# Reshaping a nanobody against a MoaD/ThiS family protein

Target, a bacterial MoaD/ThiS family protein: MMRLTIKLFGPQAAAAACDTVEVELDDDKATCRDLRLALAQACPAVAQTLDASRFAVNCELVDEDHPVEARDEIALIGMVSGG

Starting nanobody, numbered sequentially along the chain: QVQLQESGGGLVQPGGSLRLSCAASGSPADIYYTGWYRQDPGKGRELVALIDREGNQFYAGSVKGRFTISRDNAKNTVYLEMSSLKPEDTAVYYCNARQSLPGGGEEEFWGQGTQVTVSS

Structure prediction before any mutation:
Amino acid sequence: MMRLTIKLFGPQAAAAACDTVEVELDDDKATCRDLRLALAQACPAVAQTLDASRFAVNCELVDEDHPVEARDEIALIGMVSGG
Amino acid sequence: QVQLQESGGGLVQPGGSLRLSCAASGSPADIYYTGWYRQDPGKGRELVALIDREGNQFYAGSVKGRFTISRDNAKNTVYLEMSSLKPEDTAVYYCNARQSLPGGGEEEFWGQGTQVTVSS
Repeated sequence: MMRLTIKLFGPQAAAAACDTVEVELDDDKATCRDLRLALAQACPAVAQTLDASRFAVNCELVDEDHPVEARDEIALIGMVSGG
Repeated sequence: QVQLQESGGGLVQPGGSLRLSCAASGSPADIYYTGWYRQDPGKGRELVALIDREGNQFYAGSVKGRFTISRDNAKNTVYLEMSSLKPEDTAVYYCNARQSLPGGGEEEFWGQGTQVTVSS
């Protein structure tokens, strides 16, 4: 089990009423795709906007296959696919 | 209503540098993201760099280490400092801003674009 902290911004942070969300992942499923699924369960308030969001890992905007590790600084960036 | 004006594009040789500017006017309060996208002919817009209200910076992997996004709040202007430019950086660069609306919605604004051409 790996515990990750995800920083939220803007309307997503407001919807969750918090600036961060903690999620747990199996070490075997350590990609942003896995992180997206875990975040939807841990924070239903952002679930409907997750498909339109991207992750940043250590200040780099990444795709769904990007690996994540316990020491990573992770942010959810909303509305990057909009418009 | 927010209006965005890009400037600073041009023709530069490989290895060169440019600074793009995005000046916001109108009612720029409650902008929580400002960013740069770029677009090749016939393709969609690619997010290049993003800055939030707190000054946290995020970059596409292809430009990290070469481009720097920054903001001057006094001028309501966001900059993209581009260095070590490569031919694959050639694109129209668009400024984008996200603004929170009264009542809980949000709105997105785009500039008109500025051409960057990297060619020998």

The effect of each replacement is inferred from how a model rates the predicted interface, so structures and outcomes alike are computed, not measured.

## E106T and E108K

What happens when two CDR3 glutamates become threonine and lysine?

Prediction: The mutant scores far below the starting design, which remains the template. Glu106 rests against the target's Pro11 and Met79, while Glu108 only grazes Met79. The mutant has no reliable modelled position on the target, so the shortened side chain cannot be separated from the charge reversal.

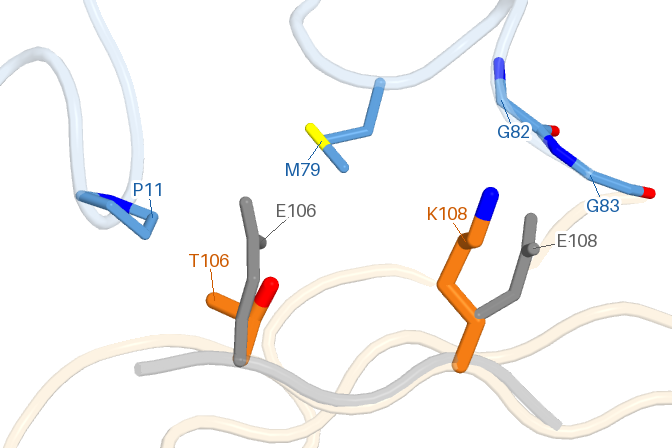
E106T and E108K, overlaid on the starting pose near target Pro11 and Met79, with old side chains gray, new ones orange and target residues blue. These views use one predicted model apiece and draw its polar contacts as dashes; some don't hold up in repeat predictions, and the text doesn't count them.

## Y59S and R98T

What do small hydroxyl side chains do in CDR2 and CDR3?

Prediction: This pair also lands far below the template. Tyr59 makes backbone hydrogen bonds with the target's Cys59 and Leu61, and Arg98 lies against target Met79 and hydrogen-bonds to its backbone. Threonine lacks arginine's reach, but the mutant's placement is too uncertain to show which replacement matters.

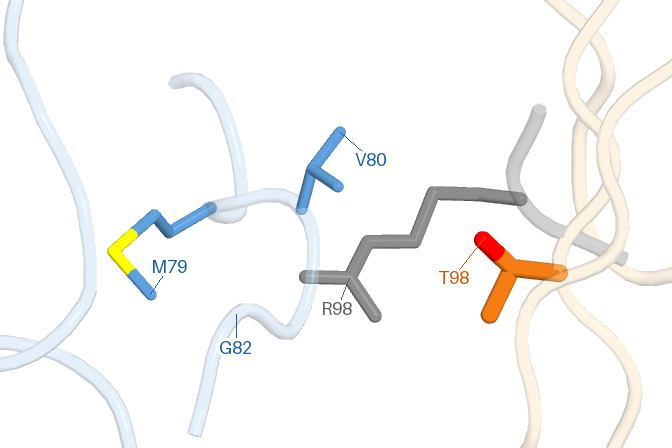
R98T beside target Met79, Val80 and Gly82.

## S100L

How does leucine compare with serine in CDR3?

Prediction: The mutant scores above the template and replaces it. Ser100 only brushes the target's Pro11, whereas leucine packs against both Gly10 and Pro11. Glycine and proline offer a surface that a longer nonpolar side chain can cover, which probably explains the gain. Elsewhere, the binder's Tyr32 picks up target Phe9, and its Leu50 leaves target Ile77.

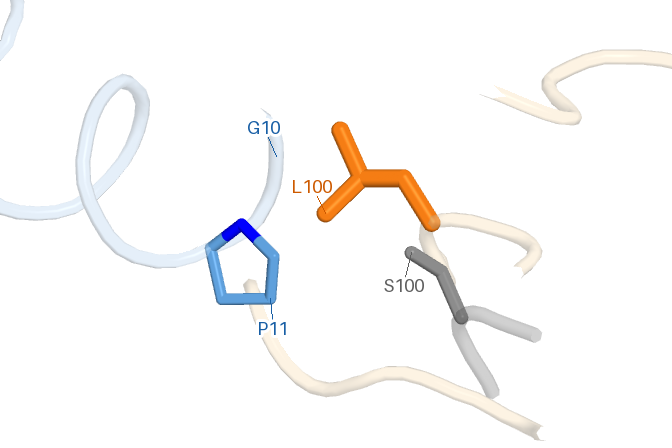
S100L beside target Gly10 and Pro11.

## N56M and F58V

What follows when one CDR2 side chain grows and another shrinks?

Prediction: Together they score above the template, and both are carried forward. Asn56 hardly reaches the target's Lys7, but Met56 settles against its Phe9 and Ala75. Phe58 covers target Phe9, Ala56, Ala75 and Ile77, while the smaller valine contacts Ala56 and Leu61. The two appear to share out a hydrophobic patch, with flexible methionine taking over part of the ring's area. The binder's Arg98 stops packing against target Met79.

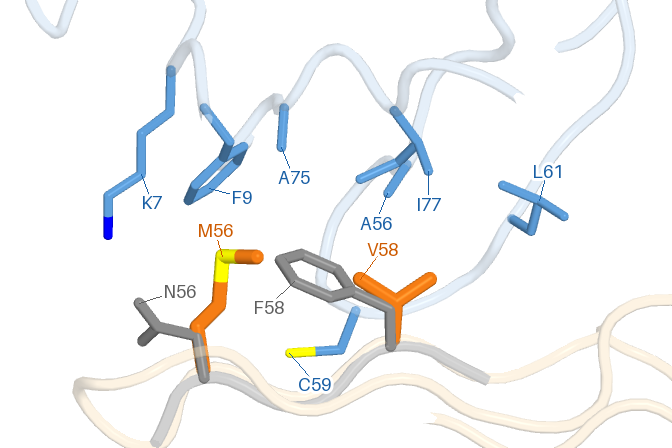
N56M and F58V among target Lys7, Phe9, Ala56, Leu61, Ala75 and Ile77.

## V58M and R98F

How do methionine in CDR2 and phenylalanine in CDR3 fare?

Prediction: The mutant falls far below the template. Met58 keeps the target's Ala56 but trades Leu61 for Ile77, and the binder's Met56 loses target Ala75. Arg98, which in this template hydrogen-bonds to the backbone of target Gly78, becomes a ring that still touches Val80 but cannot donate that bond. This loss may contribute, and a new hydrogen bond from the binder's Glu108 to target Ser81 does not rescue the pair.

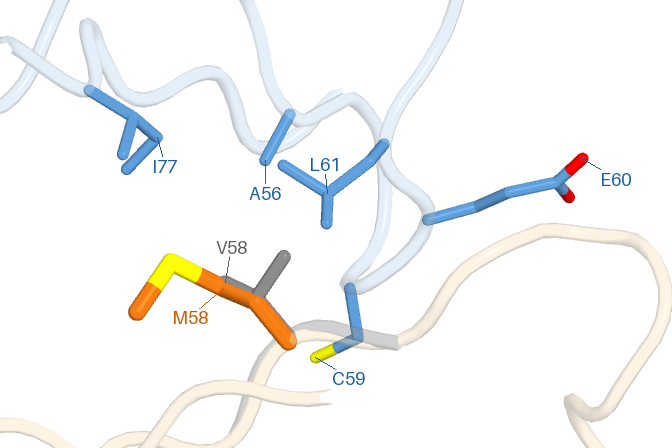
V58M near target Ala56, Leu61 and Ile77.

## Y33M and Q57P

What comes of methionine in CDR1 together with proline in CDR2?

Prediction: This mutant scores above the template and becomes the new one. Tyr33 contacts the target's Phe9 and Ile77, and methionine keeps only Phe9. Proline packs against target Cys59, which Gln57 merely skims, and its ring may steady the backbone near the binder's Tyr59.

Farther away, the binder's Glu108 gains hydrogen bonds to the side chain and backbone of target Ser81, and its Trp110 reaches target Gly82, while Met56 leaves target Ala75. The credit belongs to the pair, as neither replacement is tested alone.

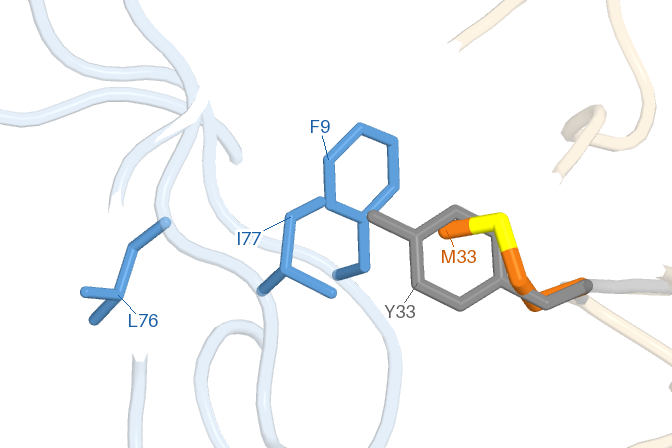
Y33M near target Phe9, Leu76 and Ile77.

## D52E and V58S

What is the effect of a longer acid and a polar position 58 in CDR2?

Prediction: The result is below the template. Asp52 forms a salt bridge with the target's Lys7 and touches Phe9. Glutamate keeps only Phe9, and the binder's Glu54 loses its own bridge to Lys7, suggesting that geometry matters as well as charge. Ser58 retains target Leu61 but gives up valine's contact with Ala56, and the binder's Trp110 loses target Val80 and Gly82.

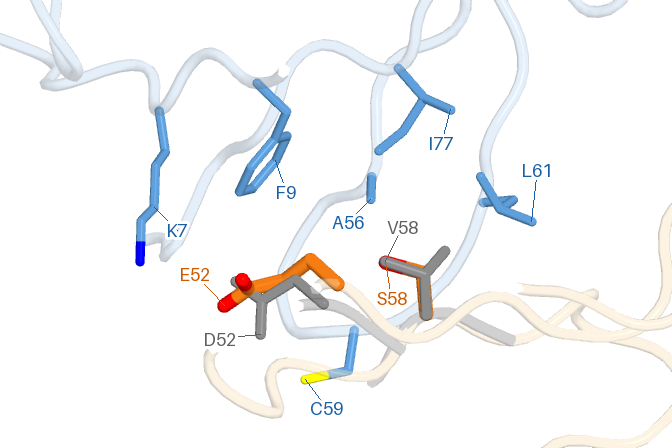
D52E and V58S near target Lys7, Phe9, Ala56 and Leu61.

## P57D and Y59H

How do aspartate and histidine behave along this stretch of CDR2?

Prediction: They score below the template. Asp57 makes only glancing contact with the target's Cys59, where proline sits snugly. His59 preserves tyrosine's backbone bonds to target Cys59 and Leu61, and the binder's Lys64 gains a salt bridge to target Glu60. Losing proline's packing and rigidity is a plausible cost, though histidine may also play a part.

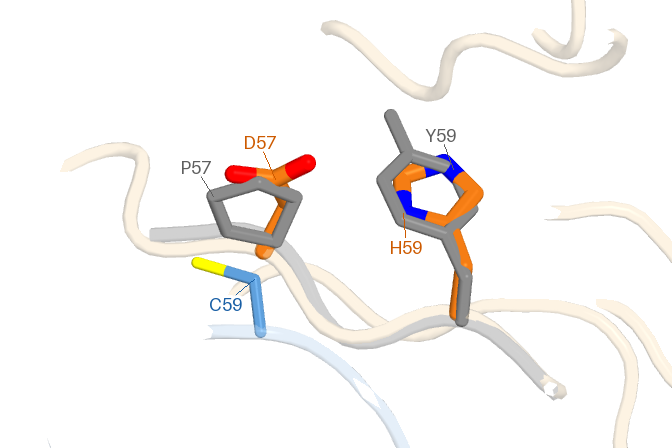
P57D and Y59H beside target Cys59.

## Y32F and T34I

What does removing two hydroxyl groups from CDR1 do?

Prediction: The mutant scores about level with the template, which is retained. Phe32 covers the target's Phe9, Gly10 and Pro11 just as tyrosine does, so the hydroxyl looks dispensable. Neither threonine nor isoleucine at position 34 makes a consistent target contact.

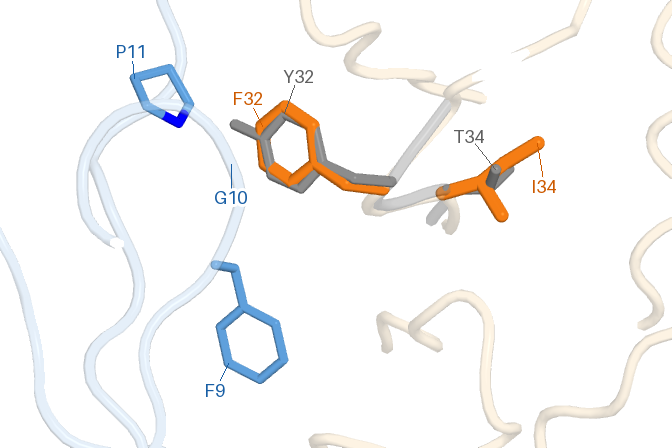
Y32F and T34I with target Phe9, Gly10 and Pro11.

## E54S and Y59G

What happens when two CDR2 side chains are cut back?

Prediction: The pair drops below the template. Ser54 cannot replace glutamate's salt bridge to the target's Lys7. Gly59 keeps the backbone bonds to target Cys59 and Leu61, though glycine may leave this segment more flexible. The binder's Lys64 swaps its hydrogen bond to the backbone of target Asn58 for a salt bridge with Glu60. Either replacement could account for the decline.

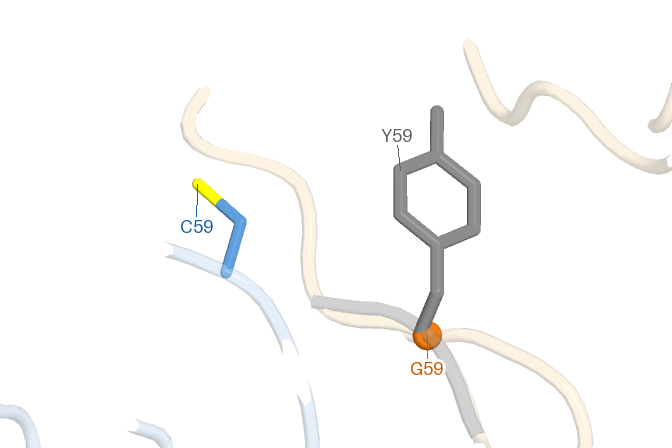
Y59G beside target Cys59.

## Y32T

How does threonine alone compare with tyrosine in CDR1?

Prediction: It scores below the template. Tyrosine spans the target's Phe9, Gly10 and Pro11, whereas threonine scarcely reaches Gly10, so the missing ring surface is the likely cause. The binder's Arg98 and Trp110 also lose their packing against target Val80 and Gly83, respectively.

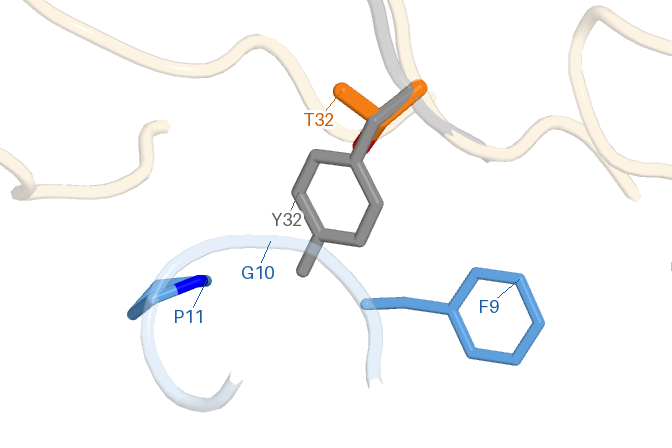
Y32T near target Phe9, Gly10 and Pro11.

## E108D

What does shortening this CDR3 acid change?

Prediction: The mutant roughly ties with the template and is not adopted. Aspartate keeps both hydrogen bonds to the target's Ser81 but lacks glutamate's packing against Val80. That nonpolar contact seems to add little.

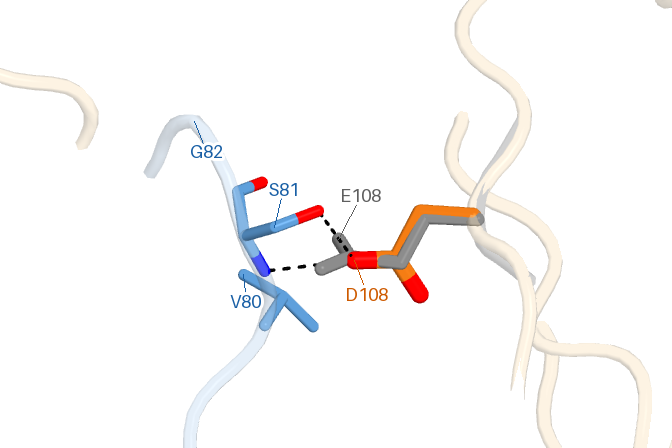
E108D beside target Val80, Ser81 and Gly82.

## N96R and G104S

What do two larger polar residues bring to CDR3?

Prediction: They score about even with the template, which stays. Asn96 only brushes the target's Val80, while arginine hydrogen-bonds to Ser81. Gly104 grazes target Pro11 and Ala14, while serine packs against Ala15 and bonds to its backbone. Meanwhile, the binder's Tyr37, Arg98 and Glu108 all lose target Val80, which may cancel any benefit.

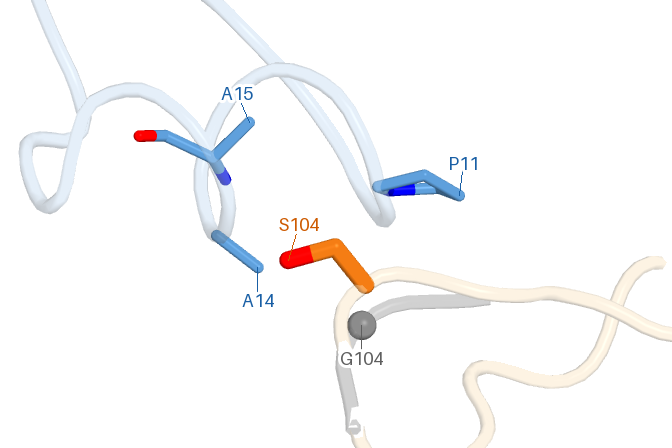
G104S near target Pro11, Ala14 and Ala15.

## V58F and E108T

How does restoring the CDR2 phenylalanine work alongside threonine in CDR3?

Prediction: There is little to choose between mutant and template, so neither replacement is kept. Phe58 regains the target's Phe9, Ala75 and Ile77 and keeps Ala56, but gives up Leu61. The binder's Met56 loses target Phe9, as though the two side chains compete for it. Thr108 retains target Val80 and the bond to Ser81's backbone, losing the one to its side chain.

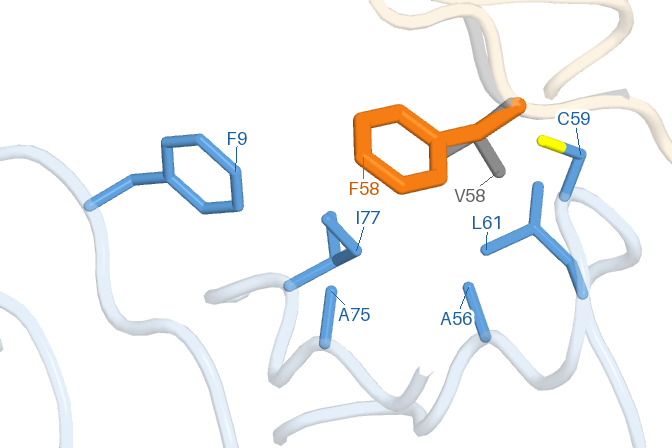
V58F among target Phe9, Ala56, Leu61, Ala75 and Ile77.

## D52L and L100D

What if an aspartate in CDR2 and a leucine in CDR3 trade places?

Prediction: The swap scores below the template. Leu52 still touches the target's Phe9, but the salt bridges from binder positions 52 and 54 to target Lys7 both disappear. Asp100 keeps target Gly10 and loses Pro11. The binder's Met33 and Met56 also shift off Phe9. Each new side chain seems mismatched, with a nonpolar group facing a charge and a charge facing a nonpolar surface.

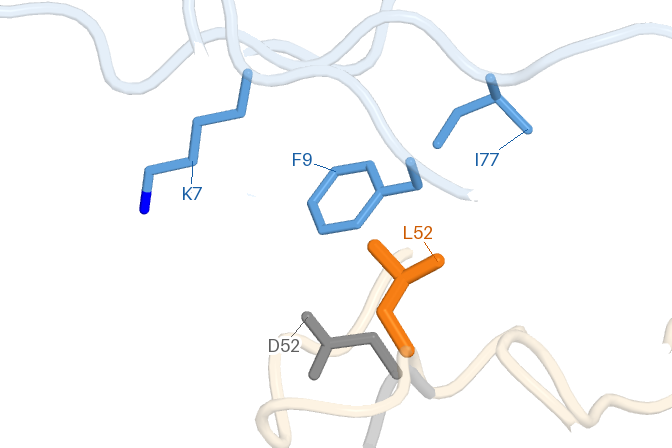
D52L near target Lys7, Phe9 and Ile77.

## Y32R

How does a long, positive side chain fare in CDR1?

Prediction: This mutant ends up far below the template. Arg32 makes no lasting target contact, abandoning tyrosine's hold on Phe9, Gly10 and Pro11. The binder's Glu54 also loses its salt bridge to target Lys7. A flexible, charged group appears poorly suited to this nonpolar patch.

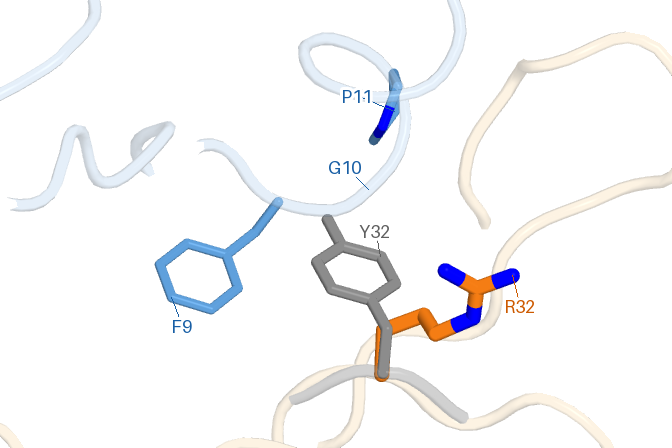
Y32R near target Phe9, Gly10 and Pro11.

## Y32S

What does serine do at the same position?

Prediction: It scores below the template. Like threonine, serine only skims the target's Gly10 and leaves Phe9 and Pro11 without tyrosine's cover, again pointing to the ring. The binder's Trp110 also loses target Gly82 and Gly83.

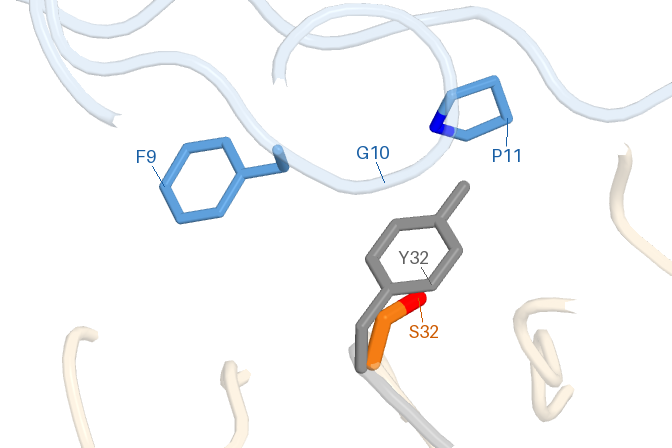
Y32S near target Phe9, Gly10 and Pro11.

## Y32H and R98N

How do histidine in CDR1 and asparagine in CDR3 perform together?

Prediction: The template stays, with the mutant scoring below it. Histidine's smaller, more polar ring keeps the target's Gly10 and Pro11 but misses Phe9. Asn98 retains neither arginine's bond to target Gly78 nor its packing against Val80. The binder's Glu108 also loses both bonds to target Ser81, so several losses may contribute.

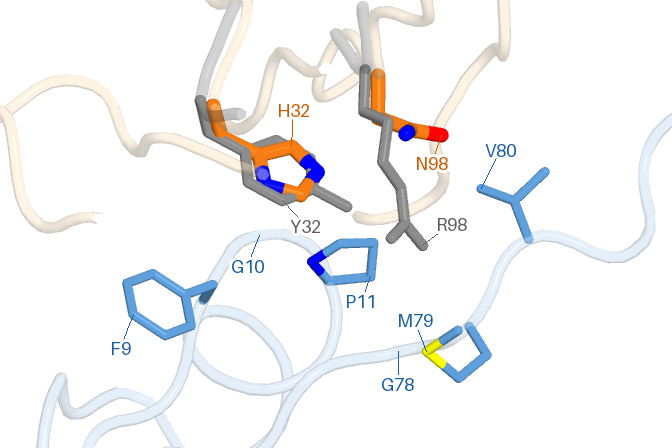
Y32H and R98N near target Phe9, Gly10, Pro11, Gly78 and Val80.

## The final design

The best design carries Y33M, N56M, Q57P, F58V and S100L. It scores far above the starting nanobody, and its interface is predicted with confidence.

Final sequence: QVQLQESGGGLVQPGGSLRLSCAASGSPADIYMTGWYRQDPGKGRELVALIDREGMPVYAGSVKGRFTISRDNAKNTVYLEMSSLKPEDTAVYYCNARQLLPGGGEEEFWGQGTQVTVSS

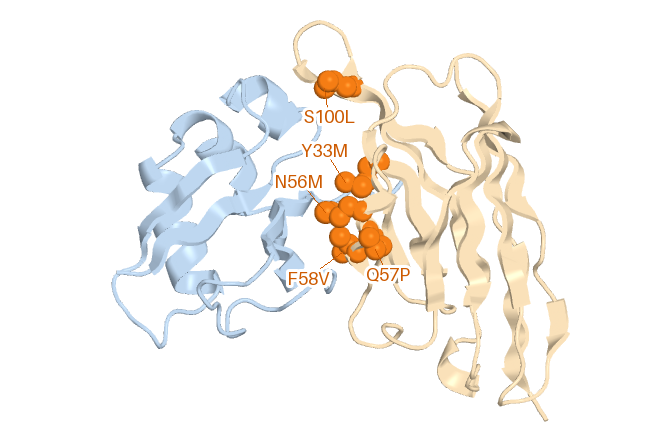
The final complex, with the target pale blue, the binder pale orange and side chains that differ from the start as orange spheres.

## What this target wants from a binder

The predictions favor nonpolar cover over the target's Phe9, Gly10 and Pro11. The clearest evidence supports tyrosine or phenylalanine at binder position 32 and leucine at 100. Small polar residues at 32 score lower, and arginine much lower. Met33 and Met56 add contacts with target Phe9.

In CDR2, the favored arrangement has Asp52 and Glu54 facing target Lys7, Pro57 against target Cys59, and valine or phenylalanine at 58 over target Ala56. Tyr59 pairs its backbone with target Cys59 and Leu61. Mutants that disturb the two acids, replace Tyr59, or put serine or methionine at 58 all score lower, although each carries a second replacement.

At the target's C-terminal tail, the predictions favor keeping the binder's Arg98 against Gly78 and Val80, again on evidence from paired replacements. Binder position 108 tolerates glutamate, aspartate or threonine, each hydrogen-bonding to target Ser81, whereas lysine appears only in a pair that scores far lower. Trp110, never varied, covers target Val80, Gly82 and Gly83. Extra polar contacts that come at the expense of existing packing bring no predicted advantage.